# Reshaping a minibinder against a WH1 domain-containing protein

Our target was a WH1 domain-containing protein from Caenorhabditis, possibly just one domain of it. The binding site lay mostly across its strands and neighbouring loops, where hydrophobic side chains sat among charged ones.

Here is the target sequence: MSVYPPTPTISMIHAGADRKKAKRPPNVGSRELNSQENEMLFQLVGSDAVSLTAAVVQLLKSDRGSWRIELQHGVVSLVKDYAQRAYFLRIFDILDERVVWDFKLYKAFRVQSFPQCRKLLAFEQMENGEDGVILGLNFFSEYEAAEFKEHLDRRHAQERKSNTPVRPGMPMVMSSSSG

And here is the 75-residue starting minibinder: MINYEGMTKEEKREAFRRAFVEKTKEDYGLEDDEDAVALIAISLGMAAYLEGKTDLTKEELIEMAKERVEELKKQ

Folding the sequences together gives this model.
Amino acid sequence: MSVYPPTPTISMIHAGADRKKAKRPPNVGSRELNSQENEMLFQLVGSDAVSLTAAVVQLLKSDRGSWRIELQHGVVSLVKDYAQRAYFLRIFDILDERVVWDFKLYKAFRVQSFPQCRKLLAFEQMENGEDGVILGLNFFSEYEAAEFKEHLDRRHAQERKSNTPVRPGMPMVMSSSSG
Amino acid sequence: MINYEGMTKEEKREAFRRAFVEKTKEDYGLEDDEDAVALIAISLGMAAYLEGKTDLTKEELIEMAKERVEELKKQ
């Protein structure tokens, strides 16, 4: 393995320095990227935000029965943006060194996983599915897909403390059926 | 883990494409690159269409992927 600075792992947490407002978690990259690529990712994330988890993906889109690959490859990150006080999914093109897709999480945002497609996480583009558009993240690594989902589920659980209504007709089937 | 040090931009893009194909072949036990590409292309469509289905086989996934690849070629 090359001698590059280690990317922060899920077990490595750089505690914020010295003030209560400065307690930001360290940026987390992808194990599928080398140190130079993860450093570029962190530069693109910027100083007003943090990458909570990241992975190599393709972006897929379904619109009223039409399916396509929107982005052949990219690095998705769950970004906590402190300036905007919101969570985003941002996809970066490390080769072109830019953000290529930016998606603000709505309050009830959640992803769906599928046993037959372990590398896929899918979600509705608009809250309540108003436009009929479904987006998907097709992960290179099923293990990073699982980690990414865990981070999204943790955020979703935090949002449920705000008493967010559950959509009619879309029960939490996986949680009740596996119990 | 792909080491991209010293590669051109074009070489890096091809390495990414190849890595996705090879990983898909490994994960699904496929021998054909076209089948792996098809599975990548339809993952969202399959998931949305098959919500609630639990009995698909690897062979059924491959056949759906081949059909979807033909559809994508016409777009």
């Amino acid at each position: 393995m090359s001698v590059y600075p280690p990317t922060p792992t899920i077990s490595m947490i750089h505690a914020g320095a010295d003030r209560k407002k400065a307690k930001r978690p360290p940026n987390v990259g992808s194990r599928e990227l080398n140190s130079q690529e993860n450093e570029m990712l962190f530069q693109l994330v910027g100083s007003d935000a943090v990458s909570l988890t990241a992975a190599v993906v393709q972006l897929l889109k379904s619109d009223r029965g039409s399916w396509r690959i929107e982005l052949q490859h990219g690095v998705v990150s769950l970004v906590k943006d402190y300036a905007q006080r919101a969570y985003f999914l941002r996809i970066f093109d490390i080769l072109d060194e830019r953000v290529v897709w930016d998606f603000k999480l709505y309050k009830a945002f959640r992803v769906q996983s599928f046993p037959q497609c372990r590398k896929l996480l899918a979600f509705e583009q608009m809250e309540n599915g108003e436009d009929g558009v479904i987006l998907g993240l097709n992960f290179f690594s099923e293990y990073e897909a699982a980690e990414f989902k865990e981070h999204l589920d943790r955020r979703h659980a935090q949002e449920r403390k705000s008493n967010t209504p559950v959509r009619p007709g879309m029960p939490m089937v996986m949680s009740s059926s596996s119990g | 883990m792909i080491n991209y040090e010293g590669m051109t931009k074009e070489e890096k893009r091809e390495a990414f494409r190849r890595a996705f194909v090879e990983k898909t072949k490994e994960d699904y036990g496929l021998e054909d690159d076209e089948d792996a590409v098809a599975l990548i292309a339809i993952s969202l469509g399959m998931a949305a269409y098959l919500e609630g289905k639990t009995d698909l086989t690897k062979e059924e996934l491959i056949e759906m992927a081949k059909e979807r690849v033909e559809e994508l070629k016409k777009q």

Nothing here was measured; all structures and binding outcomes were computed. At each step, a script made substitutions in the best design so far, which we'll call the baseline.

## 1. F20L

We began in the binder's first helix with F20L. F20 rested against the target's V56, V57, Q58, F139 and F140.

Put simply, the binder was predicted to stick far less tightly, and the baseline stayed. No reliable pose emerged, but leucine was probably too small to cover this broad patch.

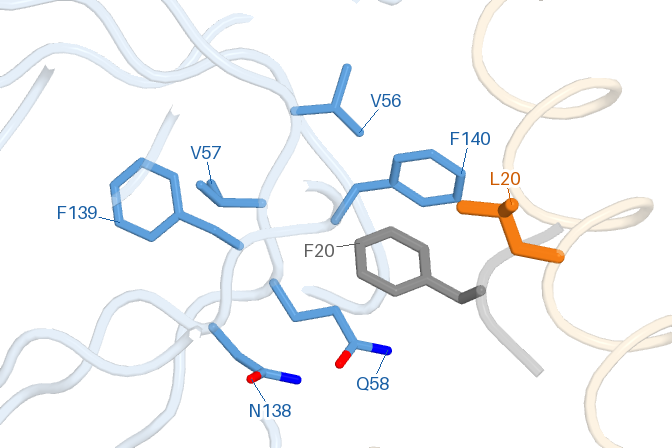
F20L laid onto the earlier pose, with the old side chain gray, the new one orange and target residues, including V56, Q58 and F140, blue. Only one of the repeated predictions is pictured each time, with dashes for its possible hydrogen bonds; some don't hold up in repeat predictions, and the text doesn't count them.

## 2. Y28R/E51A

Next came Y28R/E51A. Y28, in the same helix, grazed the target's Q116 and C117, while loop residue E51 had no stable partner.

With these in the binder, predicted affinity fell, and neither was kept. The complex could not be placed with confidence, so the contacts offered no explanation.

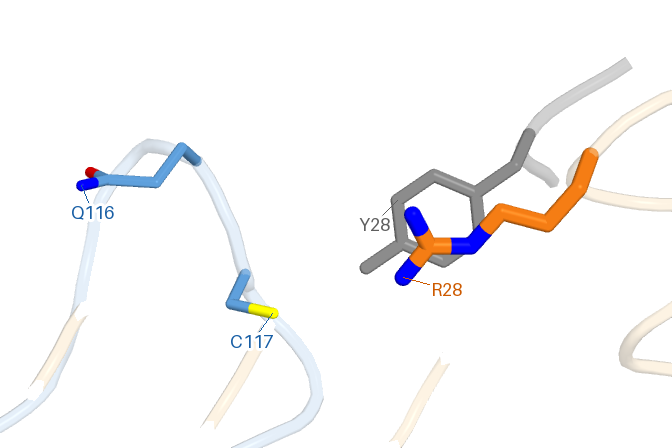
Y28R beside target residues Q116 and C117.

## 3. F20W

F20W put a larger ring where phenylalanine met the target's V56, V57, Q58, F139 and F140.

For predicted binding, this was about neutral, and F20 stayed. Tryptophan preserved those contacts and also reached the target's H73. Set beside leucine, it suggested that a broad aromatic face mattered, while further size added little.

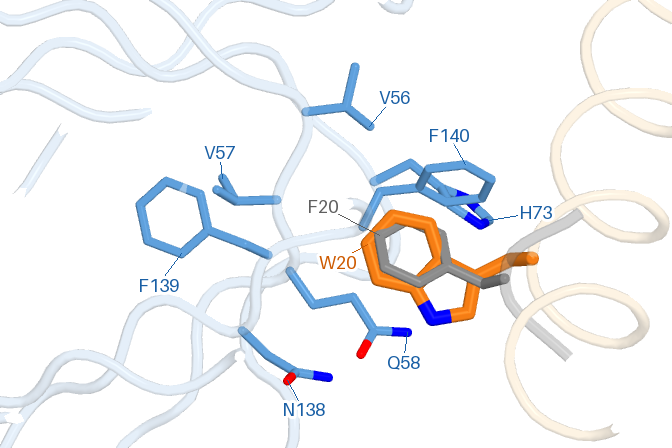
F20W among target residues including V56, Q58, H73 and F140.

## 4. E5R/L44Q

E5R/L44Q changed two binder loop positions. E5 had no lasting contact, and L44 leaned on the target's W67.

With both installed, the design was modelled as an inferior binder and dropped. It had no dependable pose. A polar amide may have suited W67 poorly, but we couldn't separate that from the charge reversal.

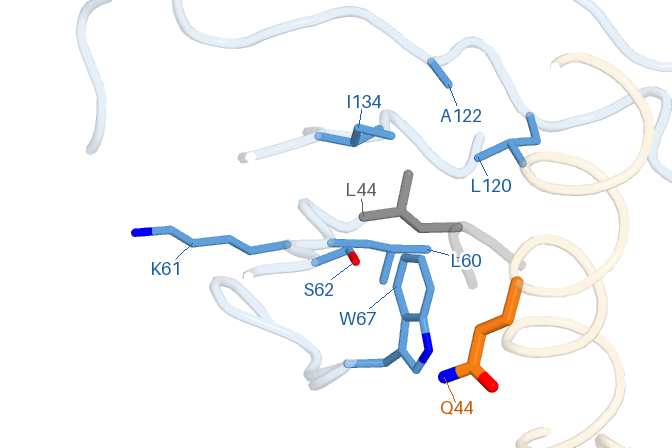
L44Q laid onto the earlier pose, near target residues including L60, W67 and I134.

## 5. E5R/Y28H

E5R/Y28H again replaced the unengaged E5, along with the tyrosine that brushed the target's Q116 and C117.

In short, we got a looser predicted grip, and the baseline stood. The pose was again uncertain. E5R was common to this step and the previous one, which made it a suspect, though it was never tested alone.

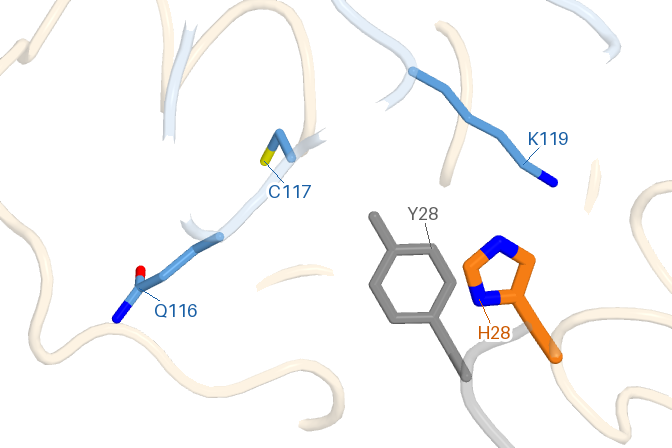
Y28H near target residues Q116, C117 and K119.

## 6. M46I/A47I

M46I/A47I placed isoleucines at neighbouring binder loop positions, neither of which had touched the target consistently.

When they went in, computed affinity rose, and this became the baseline. The pose shifted: I46 met the target's L60, I47 found no regular partner, and the binder's K23 came near the target's like-charged K119. A branched hydrophobic side chain against L60 plausibly helped, although neither substitution was isolated.

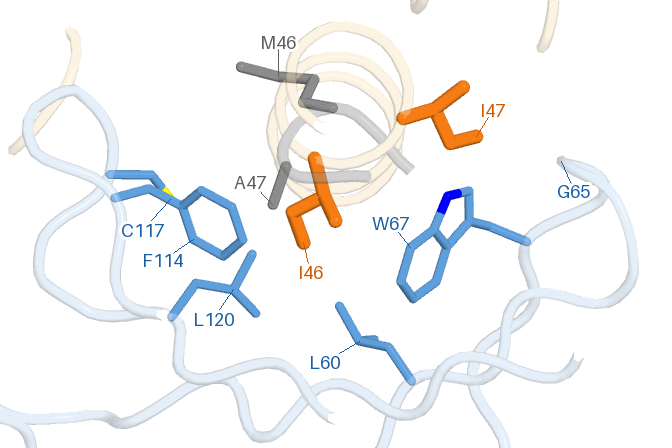
M46I/A47I with target residues including L60, W67, F114 and L120.

## 7. F16L/K23A/K58E

Now consider F16L/K23A/K58E. In the binder's first helix, F16 touched the target's H73 and L95, and K23 lay against the target's F140, close to K119. The binder's K58, in a loop, had no settled contact.

For modelled binding, the trio was beneficial and was carried forward. L16 and A23 kept the same packing partners, E58 remained unengaged, and a shift brought I46 onto the target's F114. Relieving the repulsion between lysines was one possible reason, but the credit belonged to the group.

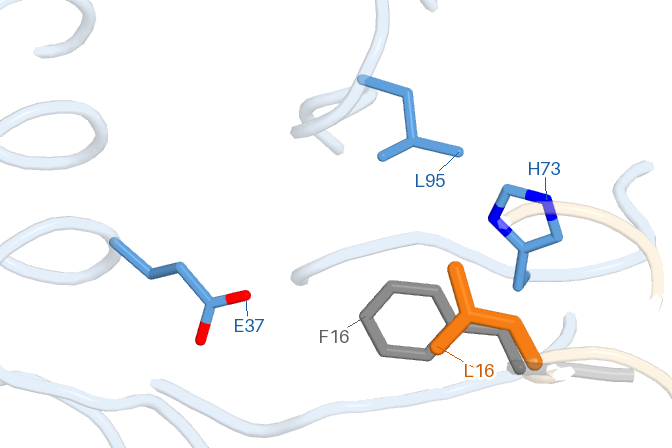
F16L near target residues E37, H73 and L95.

## 8. A48L

A48L enlarged a binder loop residue that had no persistent target contact.

With leucine installed, we had a poorer predicted binder, so alanine stayed. L48 found no partner either, but the pose moved and I46 lost the target's F114. The added bulk may have disturbed how the loop sat.

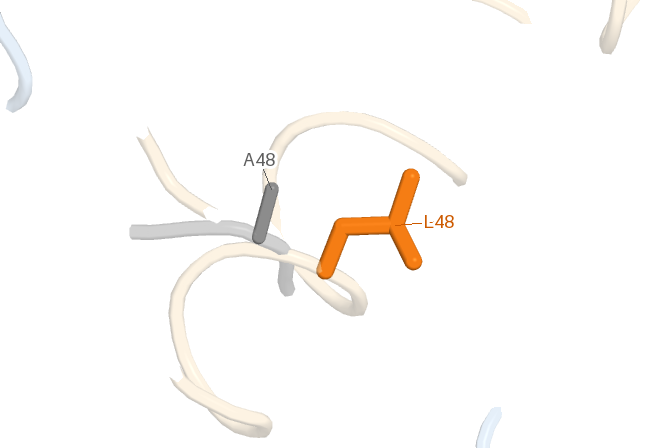
A48L, with no target residue close enough to be drawn.

## 9. L50A

L50A trimmed a binder loop side chain that rested on the target's F114.

Put simply, the binder was expected to stick more tightly, and it became the baseline. In a shifted pose, A50 met the target's I134. The binder's R17, I42 and I46 picked up the target's Q72, R68 and L60, respectively. Meanwhile, I46 left the target's F114 and L120, and the binder's Y49 also left F114. The smaller residue seemingly let the interface settle into a better arrangement.

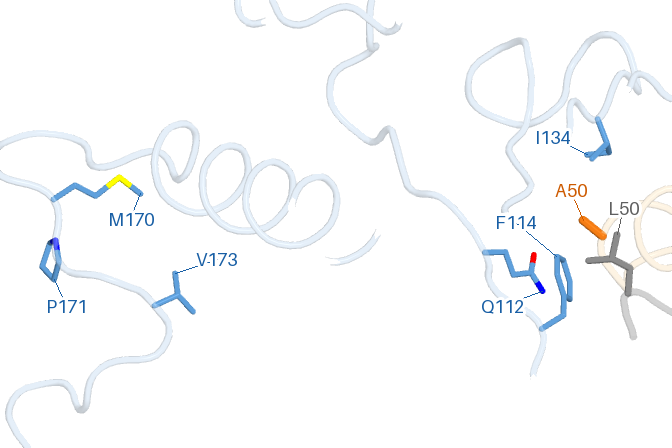
L50A beside target residues including Q112, F114 and I134.

## 10. V37L

V37L lengthened a binder loop residue with no regular contact across the interface.

Once it was in, predicted affinity rose, and we carried it forward. L37 made no stable target contact either, so the contacts didn't explain the gain. An effect on the binder's own shape was possible.

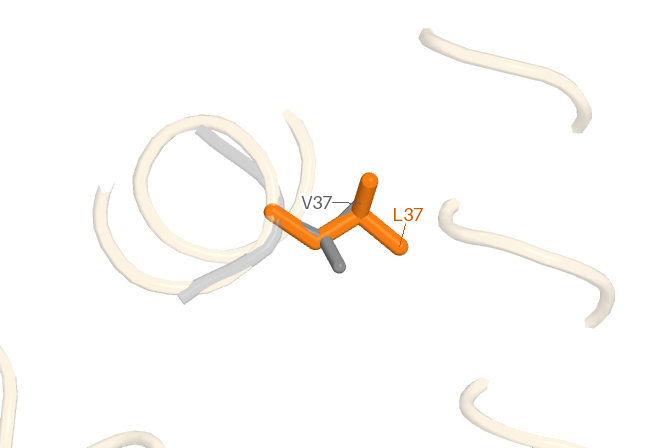
V37L, with no target residue near enough to show.

## 11. Y4E/Y28F

Y4E/Y28F replaced two binder tyrosines. Y4, in a loop, skimmed the target's E37, and Y28 still grazed Q116 and C117.

For computed binding, the pair made little difference and wasn't retained. E4 had no steady partner, while F28 behaved like tyrosine, suggesting that the hydroxyl was dispensable. Elsewhere, the binder's R13 gained a backbone hydrogen bond to the target's H73, and its A19 and I47 met the target's F140 and C117, respectively. The binder's M1 lost the target's V56, so gains and losses may have balanced.

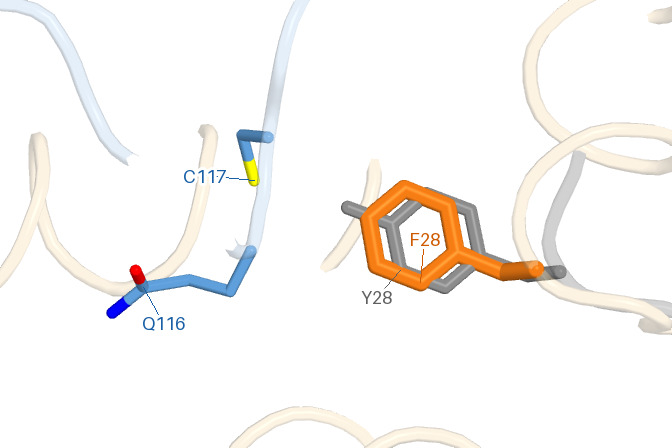
Y28F beside target residues Q116 and C117.

## 12. R13G/L39F/I46L

R13G/L39F/I46L spanned the binder's first helix and a loop. R13 lay against the target's H73 and L95 and formed salt bridges with D93 and D96. L39 touched the target's I69, and I46 nestled among its L60, K61, S62, I134, L135 and G136.

With these installed, the design was predicted to be inferior and was set aside. G13 only brushed H73 and L95, F39 added the target's Q58, and L46 retained just S62 and I134. The binder's K9 gained packing against D96, while its S43 lost the target's L120. Leucine may have fitted the pocket less well, or glycine may have loosened the helix; this step couldn't tell us.

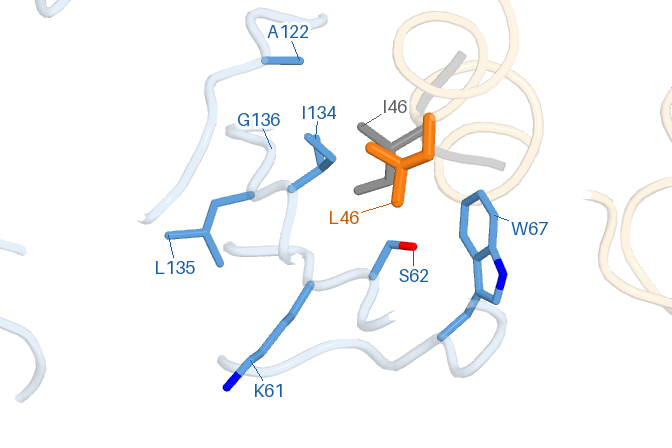
I46L among target residues including K61, S62, I134, L135 and G136.

## 13. Y49R/E51Q

Y49R/E51Q made the binder's loop more positive. Y49 lay against the target's R64 and W67 and hydrogen-bonded to the backbone of G65. E51 by now touched the target's F114.

Quite simply, the predicted grip was far weaker, and the baseline stood. The pose shifted, R49 had no lasting contact, and Q51 only skimmed the target's Q112 and I134. The binder's I47 gained the target's A122, but its M1 lost a backbone hydrogen bond to the target's E32 and packing against V56 and F140. Losing tyrosine's ring and hydrogen bond seemed a likely cause, though E51Q could have contributed.

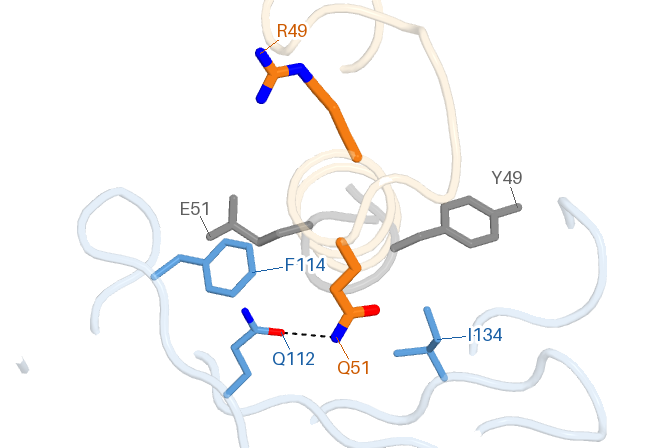
Y49R/E51Q, with the old binder laid onto the new pose, near target residues Q112, F114 and I134.

## 14. R13E

R13E reversed the charge of the helix residue that formed salt bridges with the target's D93 and D96 and touched H73 and L95.

When it went in, predicted affinity roughly held, and the baseline kept R13. E13 sat near both like-charged aspartates, yet it pressed against H73 and hydrogen-bonded to it. The binder's Y4 and L16 gained contact with L95 as its K9 lost it. Perhaps these contacts compensated, or the salt bridges had been worth little.

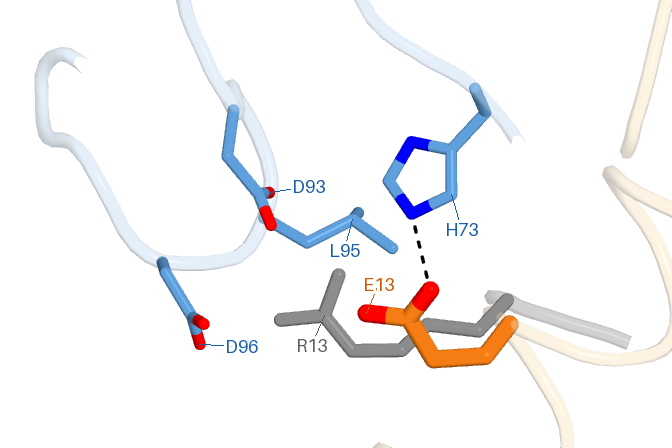
R13E with target residues H73, D93, L95 and D96.

## 15. E58A

E58A shortened a binder loop residue that had come to rest on the target's W67.

For predicted binding, it was essentially inconsequential, and E58 stayed. Alanine still touched W67, suggesting that this contact didn't need the carboxylate.

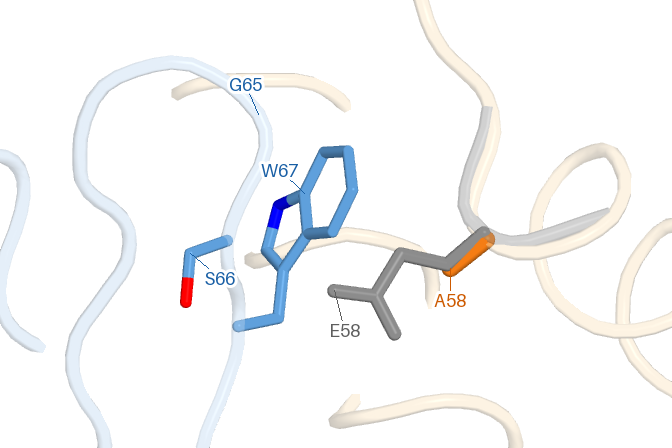
E58A beside target residues G65, S66 and W67.

## What the target wanted

The best design came from step 10 and carried F16L/K23A/V37L/M46I/A47I/L50A/K58E. It was predicted to bind far better than the start, with a confidently modelled interface.

Here is its sequence: MINYEGMTKEEKREALRRAFVEATKEDYGLEDDEDALALIAISLGIIAYAEGKTDLTEEELIEMAKERVEELKKQ

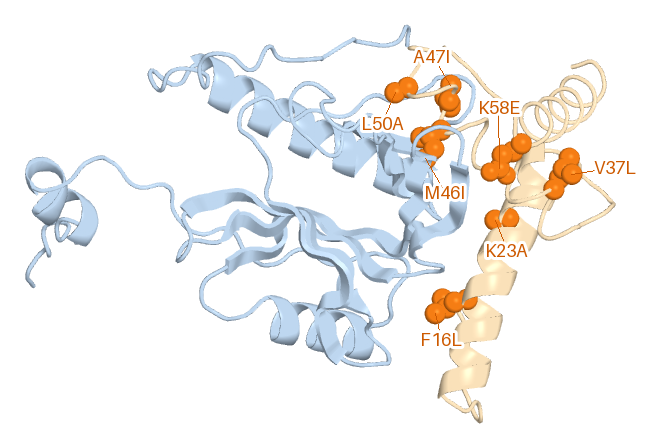
The whole final complex, with the target pale blue, the binder pale orange and the side chains that differ from the start as orange spheres.

So what did the predictions favor? In the binder's first helix, they favored an aromatic residue at position 20, over the target's V56, V57, Q58 and F140. Phenylalanine or tryptophan served, whereas leucine was very costly. Leucine at 16 and alanine at 23 belonged to a beneficial group, while position 13 tolerated either charge.

In the binder's loop, they favored leucine at 37 and a small residue at 50, against the target's I134. Combined substitutions also pointed to isoleucine at 46, between the target's L60 and I134, isoleucine at 47, by its F114 and L120, and tyrosine at 49, against its W67.

The predictions discouraged bulk at binder position 48 and, strongly, Y49R/E51Q. With less certainty, since these substitutions never came alone, they also argued against arginine at 5, glycine at 13, arginine or histidine at 28, glutamine at 44 and leucine at 46.